# Side-chain replacements in a nanobody directed at an MTTase N-terminal domain

The target is the MTTase N-terminal domain of *Acetivibrio thermocellus* tRNA-2-methylthio-N(6)-dimethylallyladenosine synthase.

Target sequence: KLYCLNTFGCQMNEHDSEKLAGMLAEMGYAETDNVNESDLVIYNTCCVRENAELKVYGHLGMLKPLKNQKPDLVIAVCGCMMQQPEVVEHIKKTYSHVDLIFGTHNLYKFPELLYSAMD

Starting nanobody, numbered sequentially: EVQLVESGGGLVQPGGSLTLSCAASGSTISMYLMAWYRQAPGKKRELVAGILSDGWEVQMDSVKGRFTISRDNAKNSVYLQMNSLRAEDTAVYYCAAIKTSRYMMTYYWGQGTLVTVSS

Here is the predicted structure of the unmutated complex.
């Protein structure tokens, strides 16, 4: 299985992205830069700057029609931006094709969350 | 409000090539996700390929290696190069511009251009 991990907004999230990559490697996933061949796409977002936030929404918007054609694709969004309940609520409403949303406090739960989303 | 006009459709033999063009007006394409969709008779409209302003691309598996999406911001235009055409590529092709935010996704569509692949 392949995953595509994107870190947006700030370089201070790189540690969290390394943790995610380590967990995924232990689960048997290999990294790819190509979303078109991915089984899992993850966005690690920790920035309130408008340009970084808009890039995330642009990617999520393009993933909607892709997921319609690839229903097994799992889409996850995480990072410090997802610690804000208002942001999480709006993303759930606008981008209902997103399968997982979790904040930095729940990073250690990622394997459990992923297996549940694949159910 | 952006307006989109497609051109370049026509009748082509299997194995042939076509280039579709999408001219945008009313707004610059640099502010949008740009994509090509198609709708074959009796089928739902489906994504063919998409491109974001940051160069990130998405495409359906059935056209991988055969179709290439590109954009020219100076001409405010988007293109779809279609090579090695097959009968199953017969459809009306639509250009789409997509604006995304935390709160909404808005699609703007062209009128479509017909591509017929037939012996």

All structures and binding effects described here are computed predictions, not experimental findings.

## 1. Serine 101 to asparagine

In the starting design, the first baseline, CDR3 Ser101 makes a backbone hydrogen bond to target Tyr95. Engineered into this baseline, asparagine preserves predicted binding. The bond persists, probably because it depends on the main chain. Serine is retained.

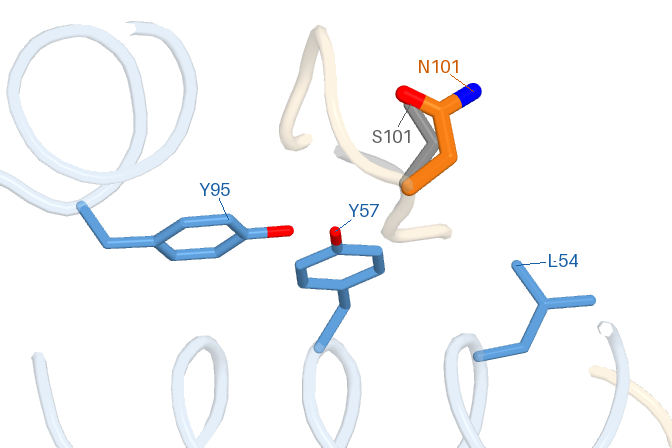
Serine 101 (gray) to asparagine (orange), with target Leu54, Tyr57 and Tyr95 (blue). Throughout, dashed lines are the polar contacts of just the one model drawn; the text counts only contacts that most of the models share.

## 2. Threonine 100 to tryptophan

CDR3 Thr100 rests against target Tyr57 and hydrogen-bonds to the backbone of target Gly58. Against the tryptophan variant, the baseline holds a large predicted advantage. The variant cannot be placed reliably on the target, perhaps because an indole is too bulky so close to the helix.

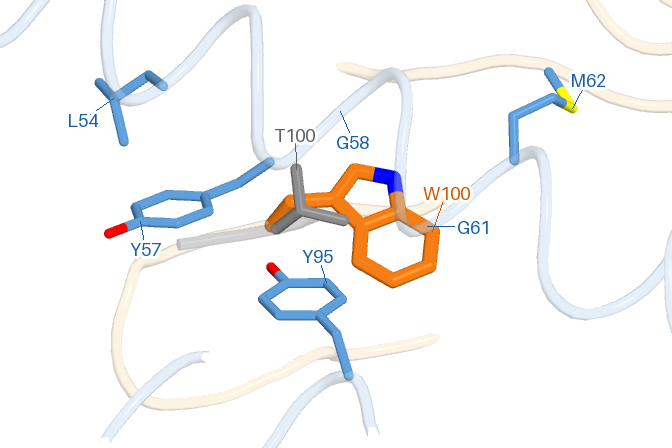
Threonine 100 to tryptophan, with target Leu54, Tyr57, Gly58, Gly61, Met62 and Tyr95.

## 3. Glutamate 57 to threonine, threonine 100 to valine, tyrosine 103 to threonine

CDR2 Glu57 grazes target Val35 and Asn36. In CDR3, Thr100 meets target Tyr57 and Gly58, while Tyr103 meets target His90 and Thr94. Together, the replacements push predicted binding upward and become the baseline.

Val100 keeps its packing but loses the hydrogen bond, and both new threonines retain their predecessors' contacts. The contacts do not explain the gain, and no single replacement can be credited.

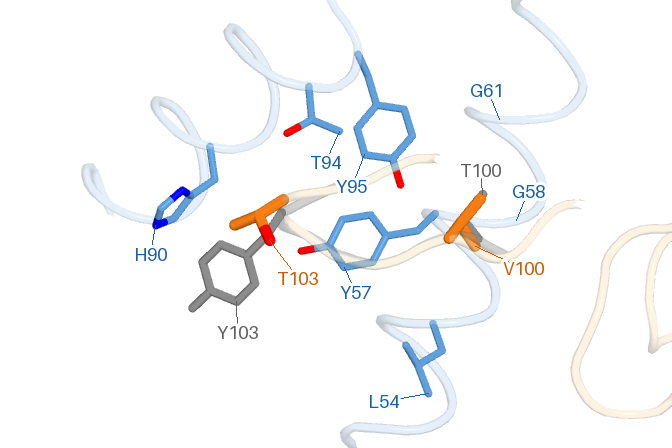
Threonine 100 to valine and tyrosine 103 to threonine, with target residues including Tyr57, Gly58, His90 and Thr94.

## 4. Serine 101 to leucine

Binder Ser101 still bonds through its backbone to target Tyr95. Introducing leucine decreases predicted affinity. That bond disappears, as do those from binder Arg102 to target Tyr57 and Thr94, suggesting that an aliphatic side chain here unsettles the loop.

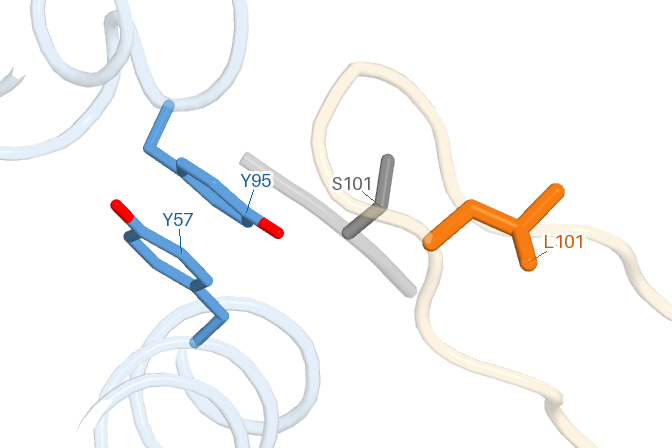
Serine 101 to leucine, with target Tyr57 and Tyr95.

## 5. Glutamine 59 to tyrosine

CDR2 Gln59 forms a backbone hydrogen bond with target Asn36. Built into the baseline, tyrosine maintains modelled binding. The bond survives, apparently indifferent to the side chain, and glutamine stays.

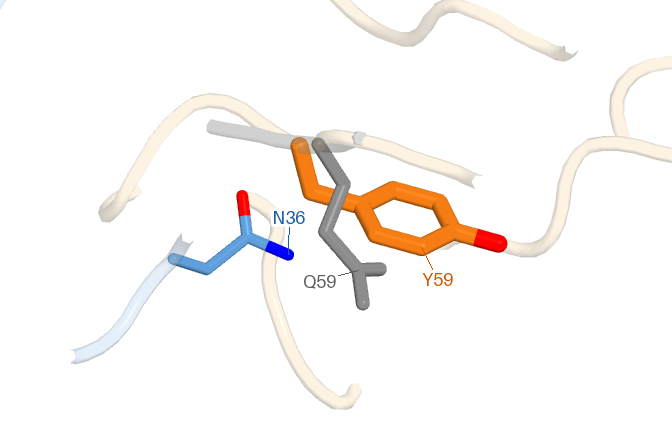
Glutamine 59 to tyrosine, with target Asn36.

## 6. Valine 58 to isoleucine

CDR2 Val58 lies against target Met62. Isoleucine versus the baseline is a predicted tie. The larger side chain also reaches target Val35 and Leu66, but valine may already cover this hydrophobic patch adequately, and it is kept.

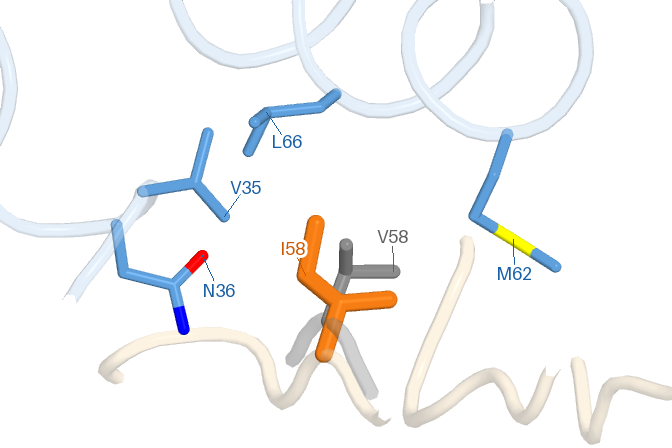
Valine 58 to isoleucine, with target Val35, Asn36, Met62 and Leu66.

## 7. Serine 101 to threonine, arginine 102 to proline

Binder Ser101 bonds to target Tyr95. Its neighbor Arg102 forms a salt bridge with target Glu53, hydrogen-bonds to target Tyr57 and Thr94, and leans on target Tyr57 and His90. In essence, the pair moves predicted binding nowhere, and the baseline stands.

Thr101 keeps the backbone bond, whereas Pro102 keeps only the packing. Arginine's polar contacts may be worth little, or a stiffer loop may offset their loss.

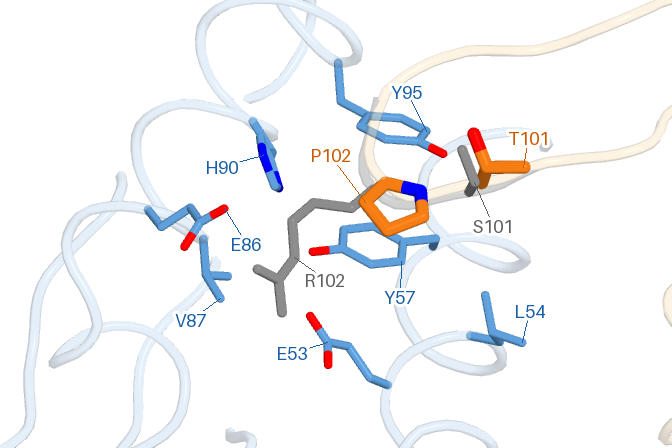
Serine 101 to threonine and arginine 102 to proline, with target residues including Glu53, Tyr57, His90 and Tyr95.

## 8. Arginine 102 to tyrosine

Binder Arg102, the partner of target Glu53, is now replaced alone. Introducing tyrosine lowers computed affinity. The ring contacts target Tyr57, Val87 and His90, but the salt bridge and the hydrogen bond to target Tyr57 are gone. The proline variant loses both without penalty, so their loss is an incomplete explanation.

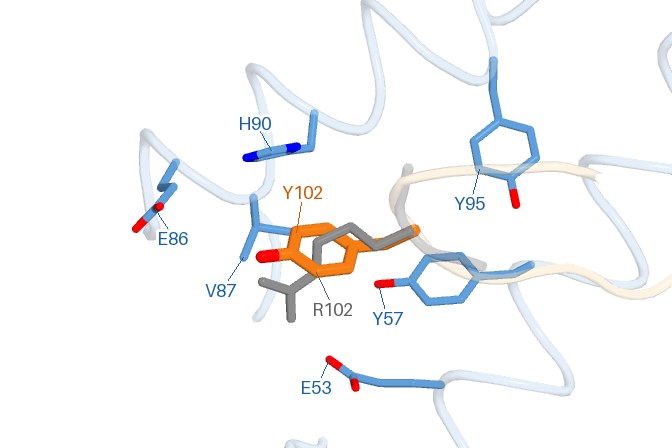
Arginine 102 to tyrosine, with target residues including Glu53, Tyr57, Val87 and His90.

## 9. Leucine 52 to aspartate

CDR2 Leu52 sits against target Gly58, His59 and Met62. Placed in the baseline, aspartate tightens predicted binding and is carried forward.

Asp52 hydrogen-bonds to target His59, and both it and binder Asp54 gain salt bridges to target Lys55. A carboxylate probably suits this basic, polar stretch of helix better than a hydrocarbon does.

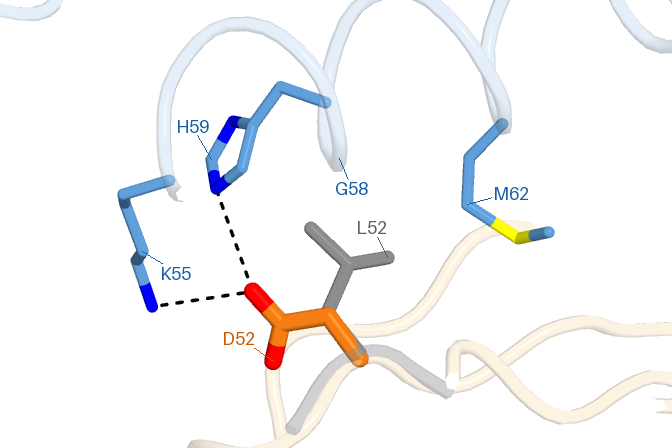
Leucine 52 to aspartate, with target Lys55, Gly58, His59 and Met62.

## 10. Aspartate 54 to tryptophan

CDR2 Asp54 now pairs with target Lys55. Tryptophan and the baseline finish level in predicted binding, so aspartate remains. The indole lies against the lysine, while binder Asp52 loses its bond to target His59. New packing plausibly compensates for the lost polar contacts.

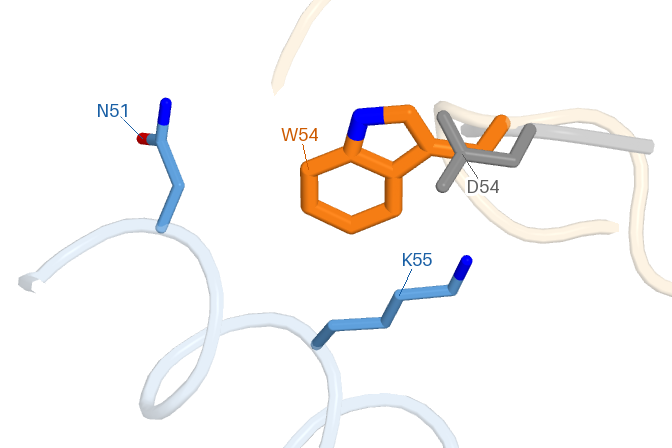
Aspartate 54 to tryptophan, with target Asn51 and Lys55.

## 11. Aspartate 52 to asparagine, serine 101 to threonine

Binder Asp52 engages target Lys55 and His59, and binder Ser101 bonds to target Tyr95. Overall, the pair pushes predicted binding downward.

Both positions keep their hydrogen bonds, but neither salt bridge to target Lys55 survives. Lost charge is the likelier cause, since Thr101 is tolerated in step 7, although neither replacement is tested alone.

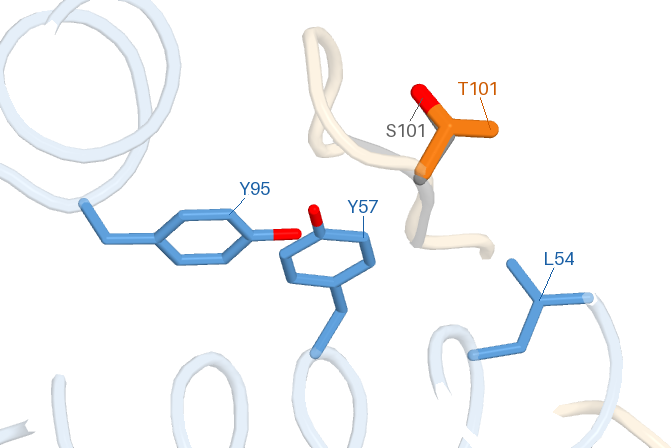
Serine 101 to threonine, with target Leu54, Tyr57 and Tyr95.

## 12. Arginine 102 to tyrosine, alongside Asp52

In the current baseline, binder Arg102 still contacts target Glu53, Tyr57, His90 and Thr94. Introducing tyrosine leaves predicted affinity about the same, and arginine is retained.

The ring now lies against target Glu50, Glu53 and Leu54, hydrogen-bonding to the first. This different placement may explain the contrast with step 8.

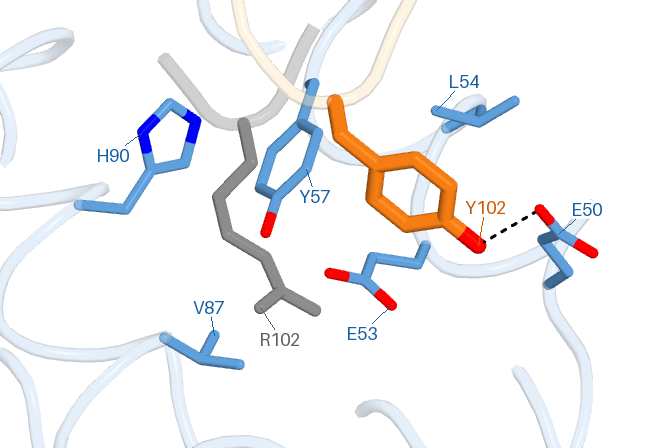
Arginine 102 to tyrosine, with target residues including Glu50, Glu53, Leu54 and His90.

## 13. Tyrosine 107 to phenylalanine

CDR3 Tyr107 only brushes target Gly61 and Pro65. Engineered into the baseline, phenylalanine loosens predicted binding. It makes no persistent target contact. So small a change in contacts hardly explains the loss, though the hydroxyl might support the loop's shape.

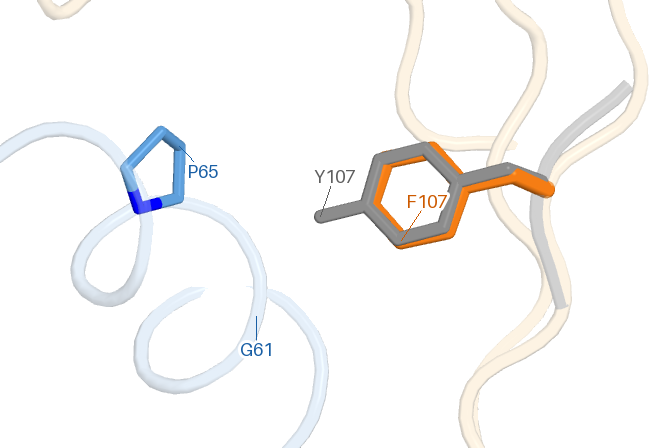
Tyrosine 107 to phenylalanine, with target Gly61 and Pro65.

## 14. Leucine 33 to isoleucine, glutamine 59 to tyrosine

CDR1 Leu33 covers target Gly58 and Met62, and binder Gln59 bonds to target Asn36. Between this variant and the baseline, the predicted advantage goes to the baseline.

Both positions keep their partners. Because Tyr59 is neutral on an earlier baseline, suspicion falls on isoleucine, whose branch near the backbone may fit less well.

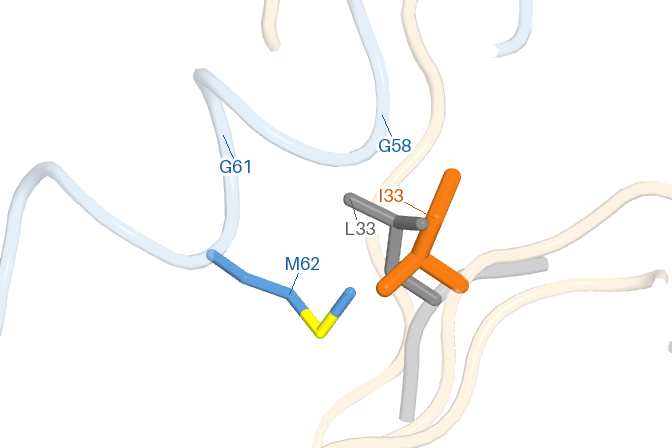
Leucine 33 to isoleucine, with target Gly58, Gly61 and Met62.

## 15. Tryptophan 56 to glutamine, serine 101 to valine

CDR2 Trp56 spans target Val35, His59, Met62 and Leu63, while binder Ser101 bonds to target Tyr95. Jointly, the replacements drive predicted binding steeply downward.

The nanobody shifts, leaving its Gln56 skimming target Phe8 and its Val101 scarcely reaching target Tyr95. Removing the indole probably costs a hydrophobic anchor, but valine may contribute, given the result for leucine in step 4.

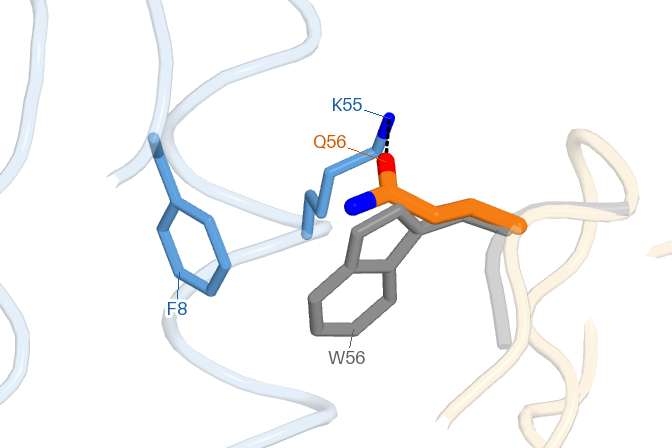
Tryptophan 56 to glutamine, with target Phe8 and Lys55 and the old binder superposed on the new pose.

## 16. Alanine 35 to glycine, methionine 105 to phenylalanine

CDR1 Ala35 lightly touches target Met62, and CDR3 Met105 rests on target Gly61, Lys64 and Tyr95. Introducing both replacements increases predicted affinity, and both are kept.

Gly35 remains marginal to the interface, while Phe105 lies over target Tyr57, Gly58 and Gly61. Binder Lys64 also gains a hydrogen bond to the backbone of target Asn36. The target's glycines may leave a flat surface suited to an aromatic ring, but the two replacements cannot be credited separately.

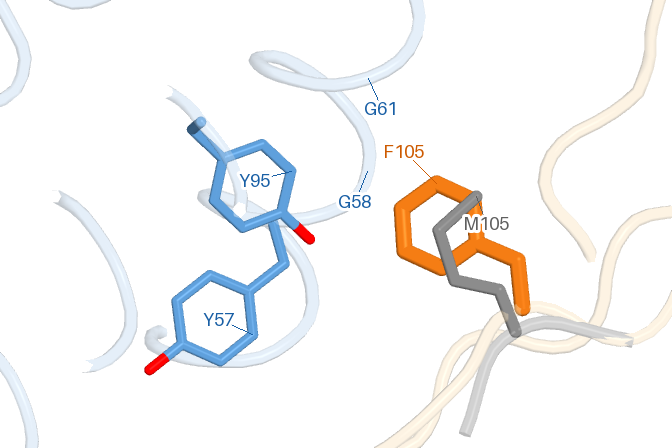
Methionine 105 to phenylalanine, with target Tyr57, Gly58, Gly61 and Tyr95 and the old binder superposed on the new pose.

## What the predictions favor

The step 16 design ranks best, with far better predicted binding than the start. It carries Gly35, Asp52, Thr57, Val100, Thr103 and Phe105.

Final sequence: EVQLVESGGGLVQPGGSLTLSCAASGSTISMYLMGWYRQAPGKKRELVAGIDSDGWTVQMDSVKGRFTISRDNAKNSVYLQMNSLRAEDTAVYYCAAIKVSRTMFTYYWGQGTLVTVSS

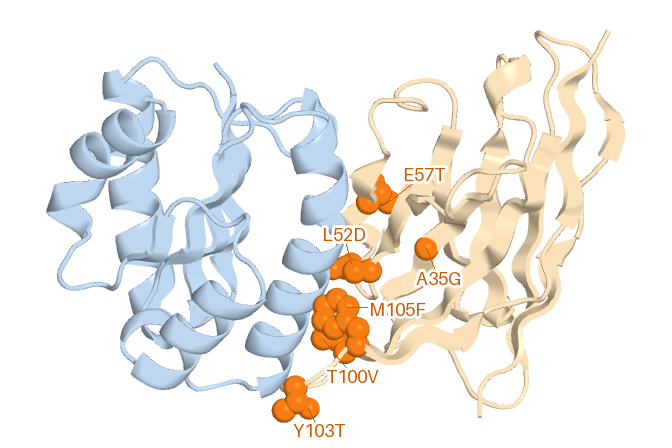
The final complex, with the target pale blue, the binder pale orange and side chains differing from the start as orange spheres.

The predictions favor hydrophobic cover over the target helix around Gly58, Gly61 and Met62, supplied by binder Leu33, Leu47, Trp56, Val58 and Phe105. Beside target Lys55 and His59, they favor an acidic residue at binder position 52. In the final model, Asp52 bonds to the histidine while binder Asp54 holds the salt bridge to the lysine.

In CDR3, they favor a compact residue at 100, a small polar one at 101 and tyrosine at 107. Binder positions 54, 58 and 59 tolerate the single replacements tried, whereas tolerance at 102 depends on context. The predictions argue against great bulk at 100 and aliphatic side chains at 101 and, on the less certain evidence of paired replacements, against isoleucine at 33, neutralizing Asp52 or removing the aromatic ring at 56.